# A helical minibinder on riboflavin kinase: interface notebook

## The target and its site

The target is riboflavin kinase from a bacterium of the Nitrospinae/Tectomicrobia group, possibly one domain of a longer protein. The enzyme phosphorylates riboflavin to make FMN.

Target sequence: MTGLQYSEDKDILTGLTLYGKIVSGLGEGKVFTELPWAKEQFLNKVGINPYPGTLNLKLENPLALEGLQKLKSRPGIVIAPDNPAFCQGICYKIMIQGSIPGAIVIPLVPEYPADKLEIIAPYNLKERLKVQDGDEITVVVISHH

The site combines a helical stretch from Glu28 to Trp37, the loop at Gly25 to Gly27, the loop from Asp82 to Cys87, and a segment from Val109 to Pro113. It offers greasy side chains (Val31, Phe32, Leu35, Phe86) bordered by charged ones (Glu28, Lys30, Asp82, Glu111).

The binder is a 72-residue helical minibinder.

Starting binder sequence: SKEEREREEAVEKAKKVVEEIKEEYKEGKISFEEYKEKVYELAKHIAIFILGGSEQGEKAYDALIAYYESLN

Predicted structure:
Amino acid sequence: MTGLQYSEDKDILTGLTLYGKIVSGLGEGKVFTELPWAKEQFLNKVGINPYPGTLNLKLENPLALEGLQKLKSRPGIVIAPDNPAFCQGICYKIMIQGSIPGAIVIPLVPEYPADKLEIIAPYNLKERLKVQDGDEITVVVISHH
Amino acid sequence: SKEEREREEAVEKAKKVVEEIKEEYKEGKISFEEYKEKVYELAKHIAIFILGGSEQGEKAYDALIAYYESLN
């Protein structure tokens, strides 16, 4: 077999598709995304100036849950305050509904729910996509470059 | 200290969210019990998932509950 040259840097996560239903948060994503250190690192490391808050998805499909575990097993963009009181987080760049660039944000704490996915984007996603709680959102992991 | 200043900043942002939840209650969109539950869950989330369950997280939790009580 000849032909294909594989890049050593190809991320096995590129193209990974995750689906989840929109669920309400408590407003906690608004607190996090408006912290100056977090906002600065989202912009400088991920290239996103987040609209305040996160869109929360609950993953119920077994394939989506398996995909989330694959995602968490791989390196991402580290969001790390220099203040040790704050949790670190890890981001993965995504395309939301095939059209909107954004990122998955996962706090690095053991108690974080295994079926929860938080998303940041430069827009109010519910308004931009005309979606509501209970609707399903699809995201596809893209290159971190 | 920087740790205290940044914890206080997170608490101040979270107080605004508590006020938003209270407005939902005042507008009749949620019950008082739902308002209370949301505030306590918010305080727990800030303490655990933003401030790592640290001493600063415990202080943030206590400050948010005290603020909630001052409103009611």
């Amino acid at each position: 077999m000849t032909g294909l040259q594989y890049s050593e840097d190809k991320d096995i996560l590129t193209g990974l598709t995750l689906y989840g239903k929109i669920v309400s948060g408590l407003g906690e994503g608004k607190v996090f995304t408006e912290l100056p250190w977090a906002k600065e690192q989202f912009l400088n490391k991920v290239g996103i100036n987040p609209y305040p808050g996160t869109l929360n998805l609950k993953l119920e499909n077994p394939l989506a849950l398996e995909g989330l575990q694959k995602l968490k097993s791989r390196p991402g963009i580290v969001i790390a305050p220099d203040n040790p009181a704050f949790c670190q987080g890890i981001c993965y760049k995504i395309m939301i509904q095939g059209s909107i660039p954004g990122a998955i944000v996962i706090p690095l704490v053991p108690e974080y729910p295994a079926d929860k996915l938080e998303i940041i984007a430069p827009y109010n996603l519910k308004e931009r996509l005309k979606v509501q709680d209970g609707d399903e959102i699809t995201v596809v992991v893209i290159s971190h470059h | 200290s920087k740790e205290e200043r940044e914890r206080e900043e997170a608490v101040e942002k979270a107080k605004k969210v508590v006020e938003e939840i209270k407005e939902e209650y005042k507008e009749g969109k949620i019950s008082f019990e739902e308002y209370k539950e949301k505030v306590y869950e918010l305080a727990k989330h800030i303490a655990i998932f933003i401030l790592g369950g640290s001493e600063q997280g415990e202080k943030a939790y206590d400050a948010l509950i005290a603020y909630y009580e001052s409103l009611n």

Nobody has measured binding here: the structures, and the effects reported for each edit, all come out of a structure prediction model.

In the starting model, binder helix 1 runs past target Asn83, Phe86 and Leu35 toward Gly27 and Lys30. Binder helix 2 covers target Leu26, Glu28 and Val31, then reaches Val109 to Tyr112. Binder Ile50 sits among target Val31, Phe32 and Phe86, and its backbone hydrogen-bonds to the backbone of Cys87. This design is the first incumbent.

## Both helices: Gly27, Phe86 and Leu26

The V17M + I50Q variant, set against the incumbent, is predicted to be a much weaker binder of the target. Binder Val17 rests on target Gly27, and Ile50 fills the greasy patch described above. With both edits the model no longer settles on a trustworthy bound arrangement, so the new contacts can't be read. Glutamine's polarity probably suits the patch at 50 poorly, but the pair doesn't separate the two effects. The incumbent stays.

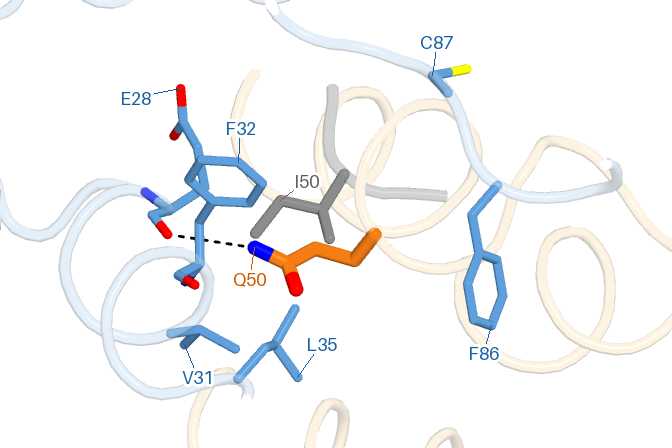
Close-up of I50Q, with the old side chain in gray, the new one in orange and target residues including Val31, Phe32, Phe86 and Cys87 in blue. The close-ups each come from a single predicted structure, whose polar contacts are dashed; a bond that most other predictions lack is treated as absent in the text.

What is modeled in this case is E6L + L42H, and it appears to impair predicted binding to the target severely. Binder Glu6 hydrogen-bonds to target Asn83; Leu6 keeps the packing on Asn83 and Phe86 but not that bond. Binder Leu42 packs on target Leu26 and Glu28; His42 instead packs on Gly27, and its side chain bonds to the backbone of Leu26. Elsewhere, binder Lys2 loses its salt bridge with target Asp82. Losing polar contacts near Asn83 may contribute, though the pair hides each edit's share. The incumbent is unchanged.

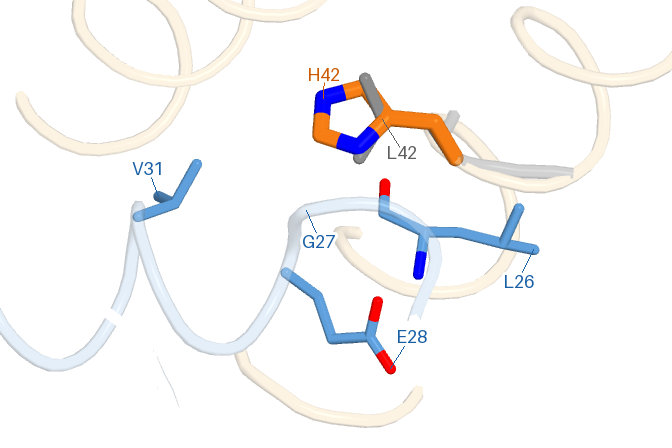
Close-up of L42H, drawn with target Leu26, Gly27, Glu28 and Val31.

Carrying R7N + A10K, the binder is probably a much weaker binder than the incumbent, by prediction. Binder Arg7 only grazes target Phe86, while the small Ala10 packs against it. The edited design gives no dependable bound model, so what Asn7 and Lys10 touch is unknown. A long, charged lysine is plausibly a poor replacement for alanine beside Phe86, but Asn7 can't be cleared. Neither edit is kept.

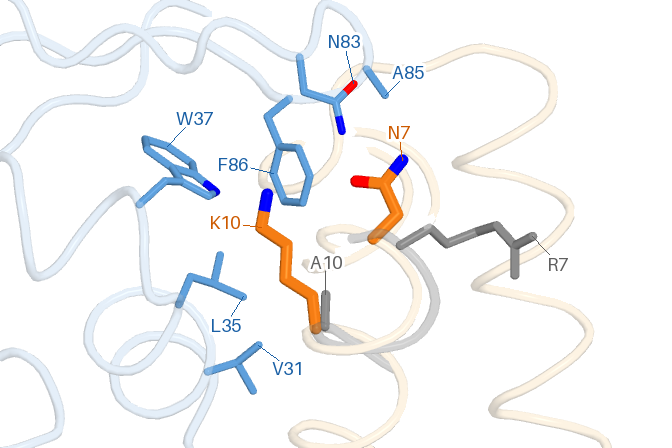
Close-up of R7N + A10K laid onto the earlier design's pose, with target Asn83, Phe86, Val31 and Leu35 among the residues drawn.

## Along helix 1: Lys30, Gly27 and Val31

Effect on predicted affinity, E20W: detrimental. Binder Glu20 forms a salt bridge with target Lys30. Trp20 is uncharged and finds no lasting contact with the target. The likely reason is the loss of that charge pairing, with nothing gained in exchange. The incumbent keeps Glu20.

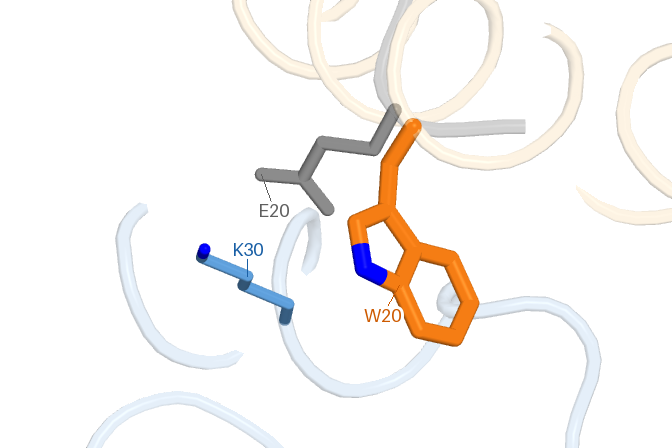
Close-up of E20W beside target Lys30.

Record for V17W. Predicted outcome: large loss of affinity. The edit stands alone this time. Binder Val17 packs on target Gly27, and with tryptophan there the model finds no reliable bound pose. The large ring system is probably too bulky for this position. Val17 remains in the incumbent.

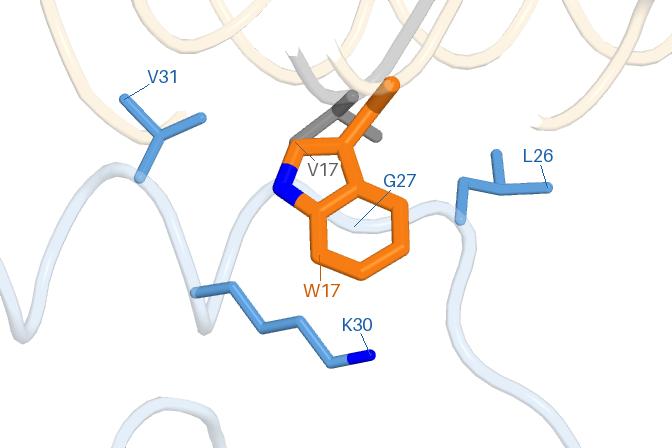
Close-up of V17W, drawn with target Leu26, Gly27, Lys30 and Val31.

If we introduce A14S, what we will see is looser binding, according to the prediction. Binder Ala14 makes only marginal contact with target Val31, and Ser14 does the same. Binder Glu3, farther along the helix, loses its packing on target Pro84. Serine's added polarity next to a valine may count slightly against it, but the contacts don't really account for the result. Ala14 stays.

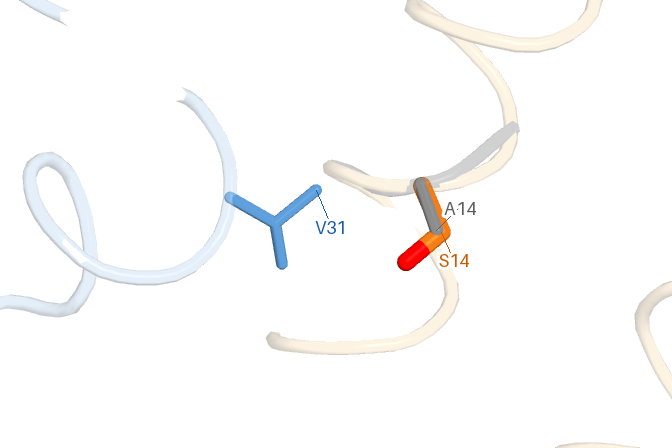
Close-up of A14S beside target Val31.

## The later part of helix 2: Cys87 and Val109 to Tyr112

The I48V variant, set against the incumbent, is predicted to be an equivalent binder of the target. Binder Ile48 lightly touches target Cys87, Val109 and Glu111, and Val48 touches the same three. Both side chains are greasy and similar in size, which fits the absence of a change. The edit isn't carried forward.

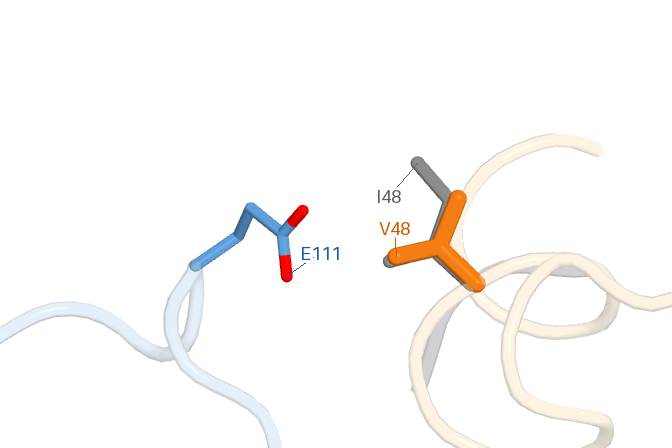
Close-up of I48V beside target Glu111.

What is modeled in this case is E20Y + F49Y, and it appears to impair predicted binding to the target severely. Tyr20 gives up the salt bridge to target Lys30 and makes no lasting contact of its own. Binder Phe49 packs on target Val109, Glu111 and Tyr112, whereas Tyr49 here keeps only Val109. Binder Lys13 and Leu42 also lose packing, on target Leu35 and Leu26 respectively. Loss of the charge pair at 20 is a likely contributor, but this variant alone can't apportion the blame. The incumbent stands.

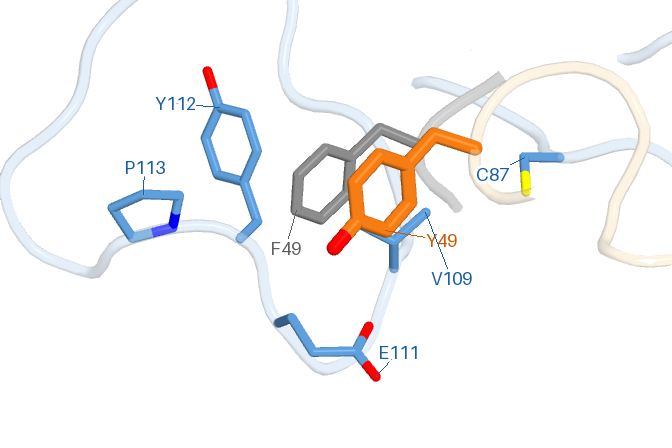
Close-up of F49Y as modeled alongside E20Y, with target Cys87, Val109, Glu111, Tyr112 and Pro113.

Carrying E6D + I50R, the binder is probably a much weaker binder than the incumbent, by prediction. Asp6 retains the hydrogen bond to target Asn83 and the packing on Asn83 and Phe86, but lies near the like-charged Asp82. Arg50 only skims target Ala85, Phe86 and Cys87, losing Ile50's packing on Val31 and Phe32 and its backbone bond to Cys87. A charged side chain probably fits that greasy patch badly, though Asp6 may share the cost. Neither edit is adopted.

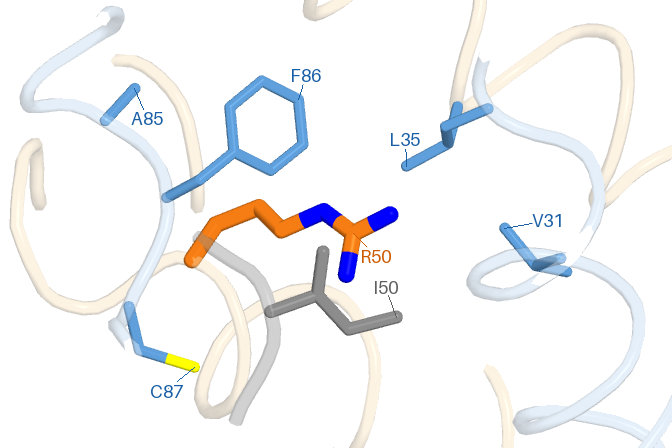
Close-up of I50R with the old binder laid onto the new pose, showing target Val31, Leu35, Ala85, Phe86 and Cys87.

Effect on predicted affinity, F49Y: beneficial. Tested alone, Tyr49 packs on the same target residues as Phe49: Val109, Glu111 and Tyr112. Nearby, binder His45 gains packing on target Leu26 and a hydrogen bond to Glu28, and binder Ile46 gains packing on Glu28. Tyrosine keeps the aromatic ring and adds a polar group, which may suit this mixed surface. The result also suggests that F49Y by itself isn't what spoiled the earlier pair with E20Y. F49Y is carried forward, and the incumbent now has Tyr49.

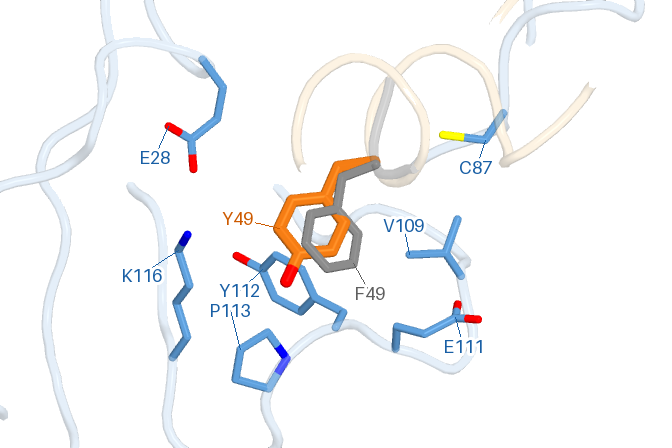
Close-up of F49Y as a single edit, with target Glu28, Val109, Glu111, Tyr112 and Lys116 among the residues drawn.

## Around Val31, from both helices

Record for A14W. Predicted outcome: large loss of affinity. Binder Ala14 barely reaches target Val31, and the tryptophan version yields no bound arrangement worth trusting. The jump from a very small side chain to a very large one is the probable problem. Ala14 is retained.

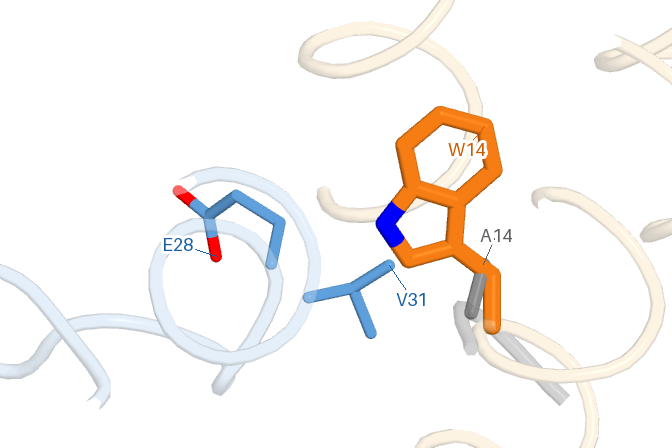
Close-up of A14W, drawn with target Glu28 and Val31.

If we introduce I50F, what we will see is much looser binding, according to the prediction. Phe50 still packs on target Val31, Phe32 and Phe86 and adds Glu28, yet the backbone bond between binder residue 50 and target Cys87 disappears. Binder Gly52 gains a backbone bond with target Ala85, while binder Lys13, Leu42 and Ile46 each lose packing. Phenylalanine is greasy enough, so its larger size is the likelier fault. Ile50 stays.

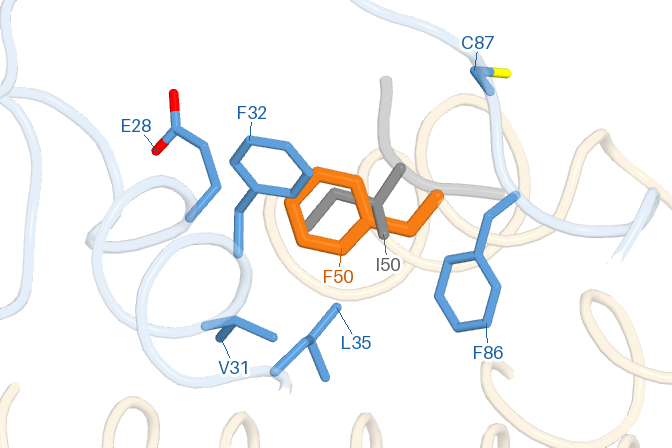
Close-up of I50F, with target Glu28, Val31, Phe32, Leu35, Phe86 and Cys87.

The H45F + I50L variant, set against the incumbent, is predicted to be a weaker binder of the target. Phe45 still packs on target Glu28 but loses His45's packing on Leu26 and its hydrogen bond to Glu28. Leu50 keeps the backbone bond to target Cys87 and the packing on Phe86, adds Leu35, and loses Val31 and Phe32. Loss of polarity beside Glu28 is one plausible cost and the altered packing at 50 another; the pair leaves them tangled. The incumbent is unchanged.

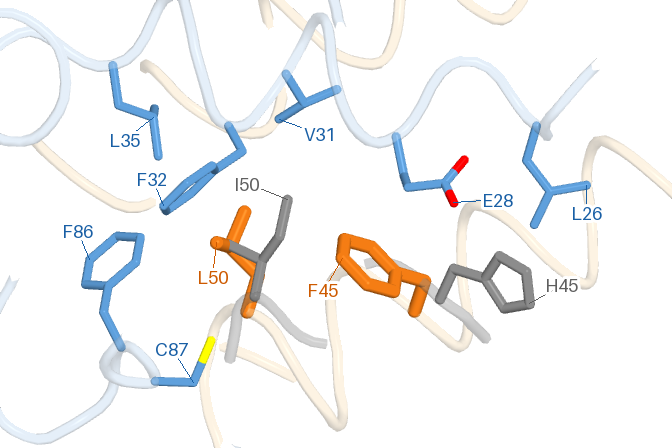
Close-up of H45F + I50L, with target Leu26, Glu28, Val31, Phe32 and Phe86 among the residues drawn.

What is modeled in this case is R7Y + K13L, and it appears to enhance predicted binding to the target. Tyr7 makes slight contact with target Asn83 and Phe86, where Arg7 only brushed Phe86. Leu13 packs on target Val31, Glu34 and Leu35, just as Lys13 does. Binder Glu3 gains a hydrogen bond from its backbone to Asn83, and binder Ile50 gains packing on Glu28. A greasy leucine probably suits Val31 and Leu35 better than a charged lysine, but the gain belongs to the pair. Both edits are carried forward, joining Tyr49 in the incumbent.

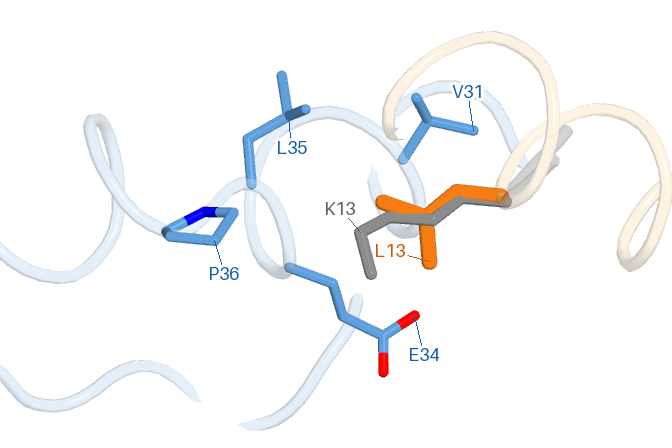
Close-up of K13L, drawn with target Val31, Glu34, Leu35 and Pro36.

Carrying I46E, the binder is probably a much weaker binder than the incumbent, by prediction. Binder Ile46 packs on target Glu28 and Val31; Glu46 keeps only Val31. Binder His45 loses both its packing on Leu26 and its bond to Glu28. Binder Lys2 regains a salt bridge with target Asp82, and the Tyr49 side chain bonds to the backbone of Glu111, but neither rescues the prediction. A negative charge introduced near Glu28 is the likely trouble. Ile46 stays.

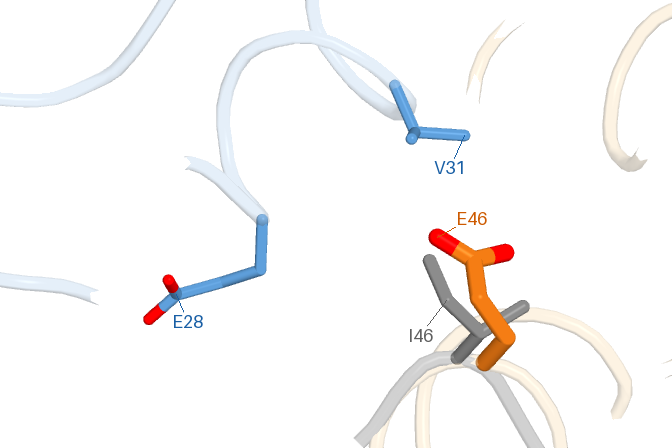
Close-up of I46E, drawn with target Glu28 and Val31.

## Phe86, Asn83 and Leu26 revisited

Effect on predicted affinity, A10S + G52A: strongly detrimental. Ser10 still packs on target Phe86, and Ala52 gains a backbone bond with target Ala85, where Gly52 made only faint contact. Binder Glu3 loses its backbone bond to Asn83, and binder Leu42 and His45 lose their packing on Leu26. These shifts don't explain so large a drop, nor can it be assigned to one edit. Ala10 and Gly52 are kept.

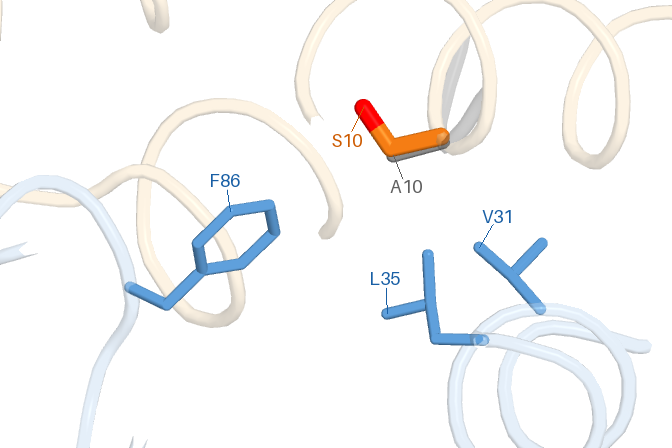
Close-up of A10S, drawn with target Val31, Leu35 and Phe86.

Record for E6R + I21V. Predicted outcome: large loss of affinity. Arg6 packs on target Asn83 and Phe86 but lacks Glu6's hydrogen bond to Asn83. Val21 loses the faint contact Ile21 has with target Leu26. Binder His45 also loses its bond to Glu28. The missing polar contact at Asn83 may matter, but the two edits remain unseparated. The incumbent holds.

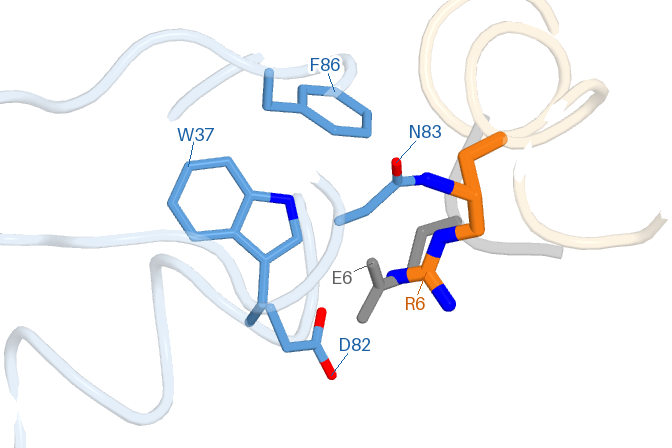
Close-up of E6R with the old binder laid onto the new pose, showing target Trp37, Asp82, Asn83 and Phe86.

If we introduce H45R, what we will see is tighter binding, according to the prediction. Arg45 packs on target Leu26 and Glu28 as His45 does, and replaces the hydrogen bond to Glu28 with a salt bridge. It also lies near target Lys116, a like charge. Binder Tyr49 gains packing on Pro113 but loses Val109, and binder Ile50 loses Glu28. Pairing a positive charge with Glu28 probably outweighs the proximity to Lys116. H45R is carried forward.

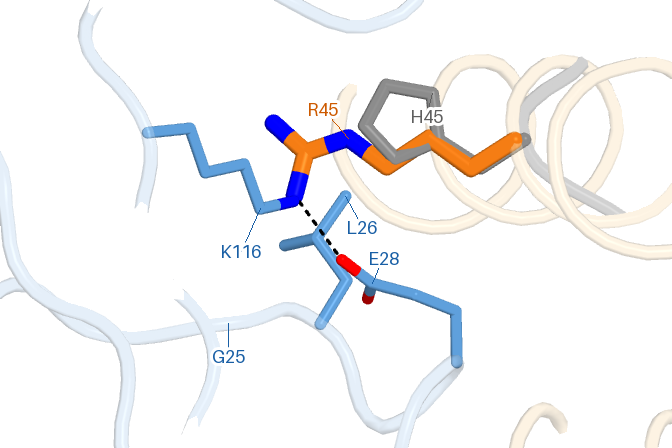
Close-up of H45R, drawn with target Gly25, Leu26, Glu28 and Lys116.

## The complete interface

The overall best design is this last incumbent, carrying R7Y + K13L + H45R + F49Y. It is predicted to bind much more strongly than the starting design.

Final binder sequence: SKEEREYEEAVELAKKVVEEIKEEYKEGKISFEEYKEKVYELAKRIAIYILGGSEQGEKAYDALIAYYESLN

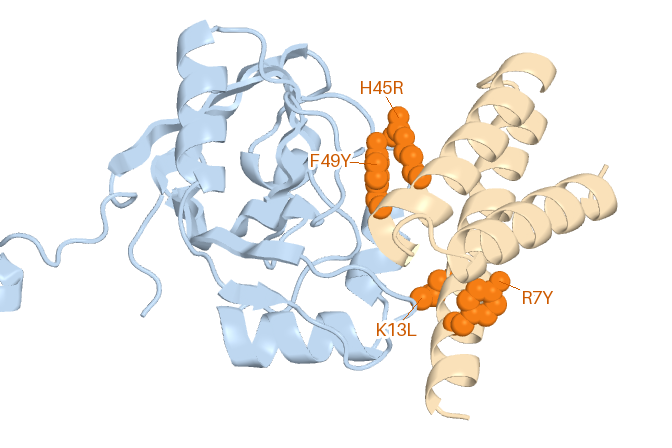
The whole final complex, with the target in pale blue, the binder in pale orange, and side chains that differ from the start as orange spheres.

## What this target wants from a binder

The predictions favor a compact, greasy center. Isoleucine at binder position 50 serves target Val31, Phe32 and Phe86 best among the residues tried. Phenylalanine lost on its own; glutamine, arginine and leucine lost in pairs, so their individual costs are less certain. Ile46 should stay greasy near Glu28 and Val31, where glutamate fared badly. Leucine at 13 looks suitable beside Val31 and Leu35, with the caution that it arrived with Tyr7. Position 48 tolerates either isoleucine or valine.

Charge matters at the rim. The predictions favor glutamate at 20, facing target Lys30, and arginine at 45, facing Glu28. Glutamate at 6, bonded to Asn83, is worth keeping, although leucine, aspartate and arginine there were each tested only with a second edit. Tyrosine at 49 suits the mixed surface from Glu111 to Pro113.

Where helix 1 lies close to the target, small is safer. Alanine at 14 outperforms serine and tryptophan, and valine at 17 outperforms tryptophan. Alanine at 10 also looks worth preserving beside Phe86, though both of its replacements came in pairs. Above all, the predictions advise against bulk at 14 and 17, charge in the greasy center, and a negative charge near Glu28.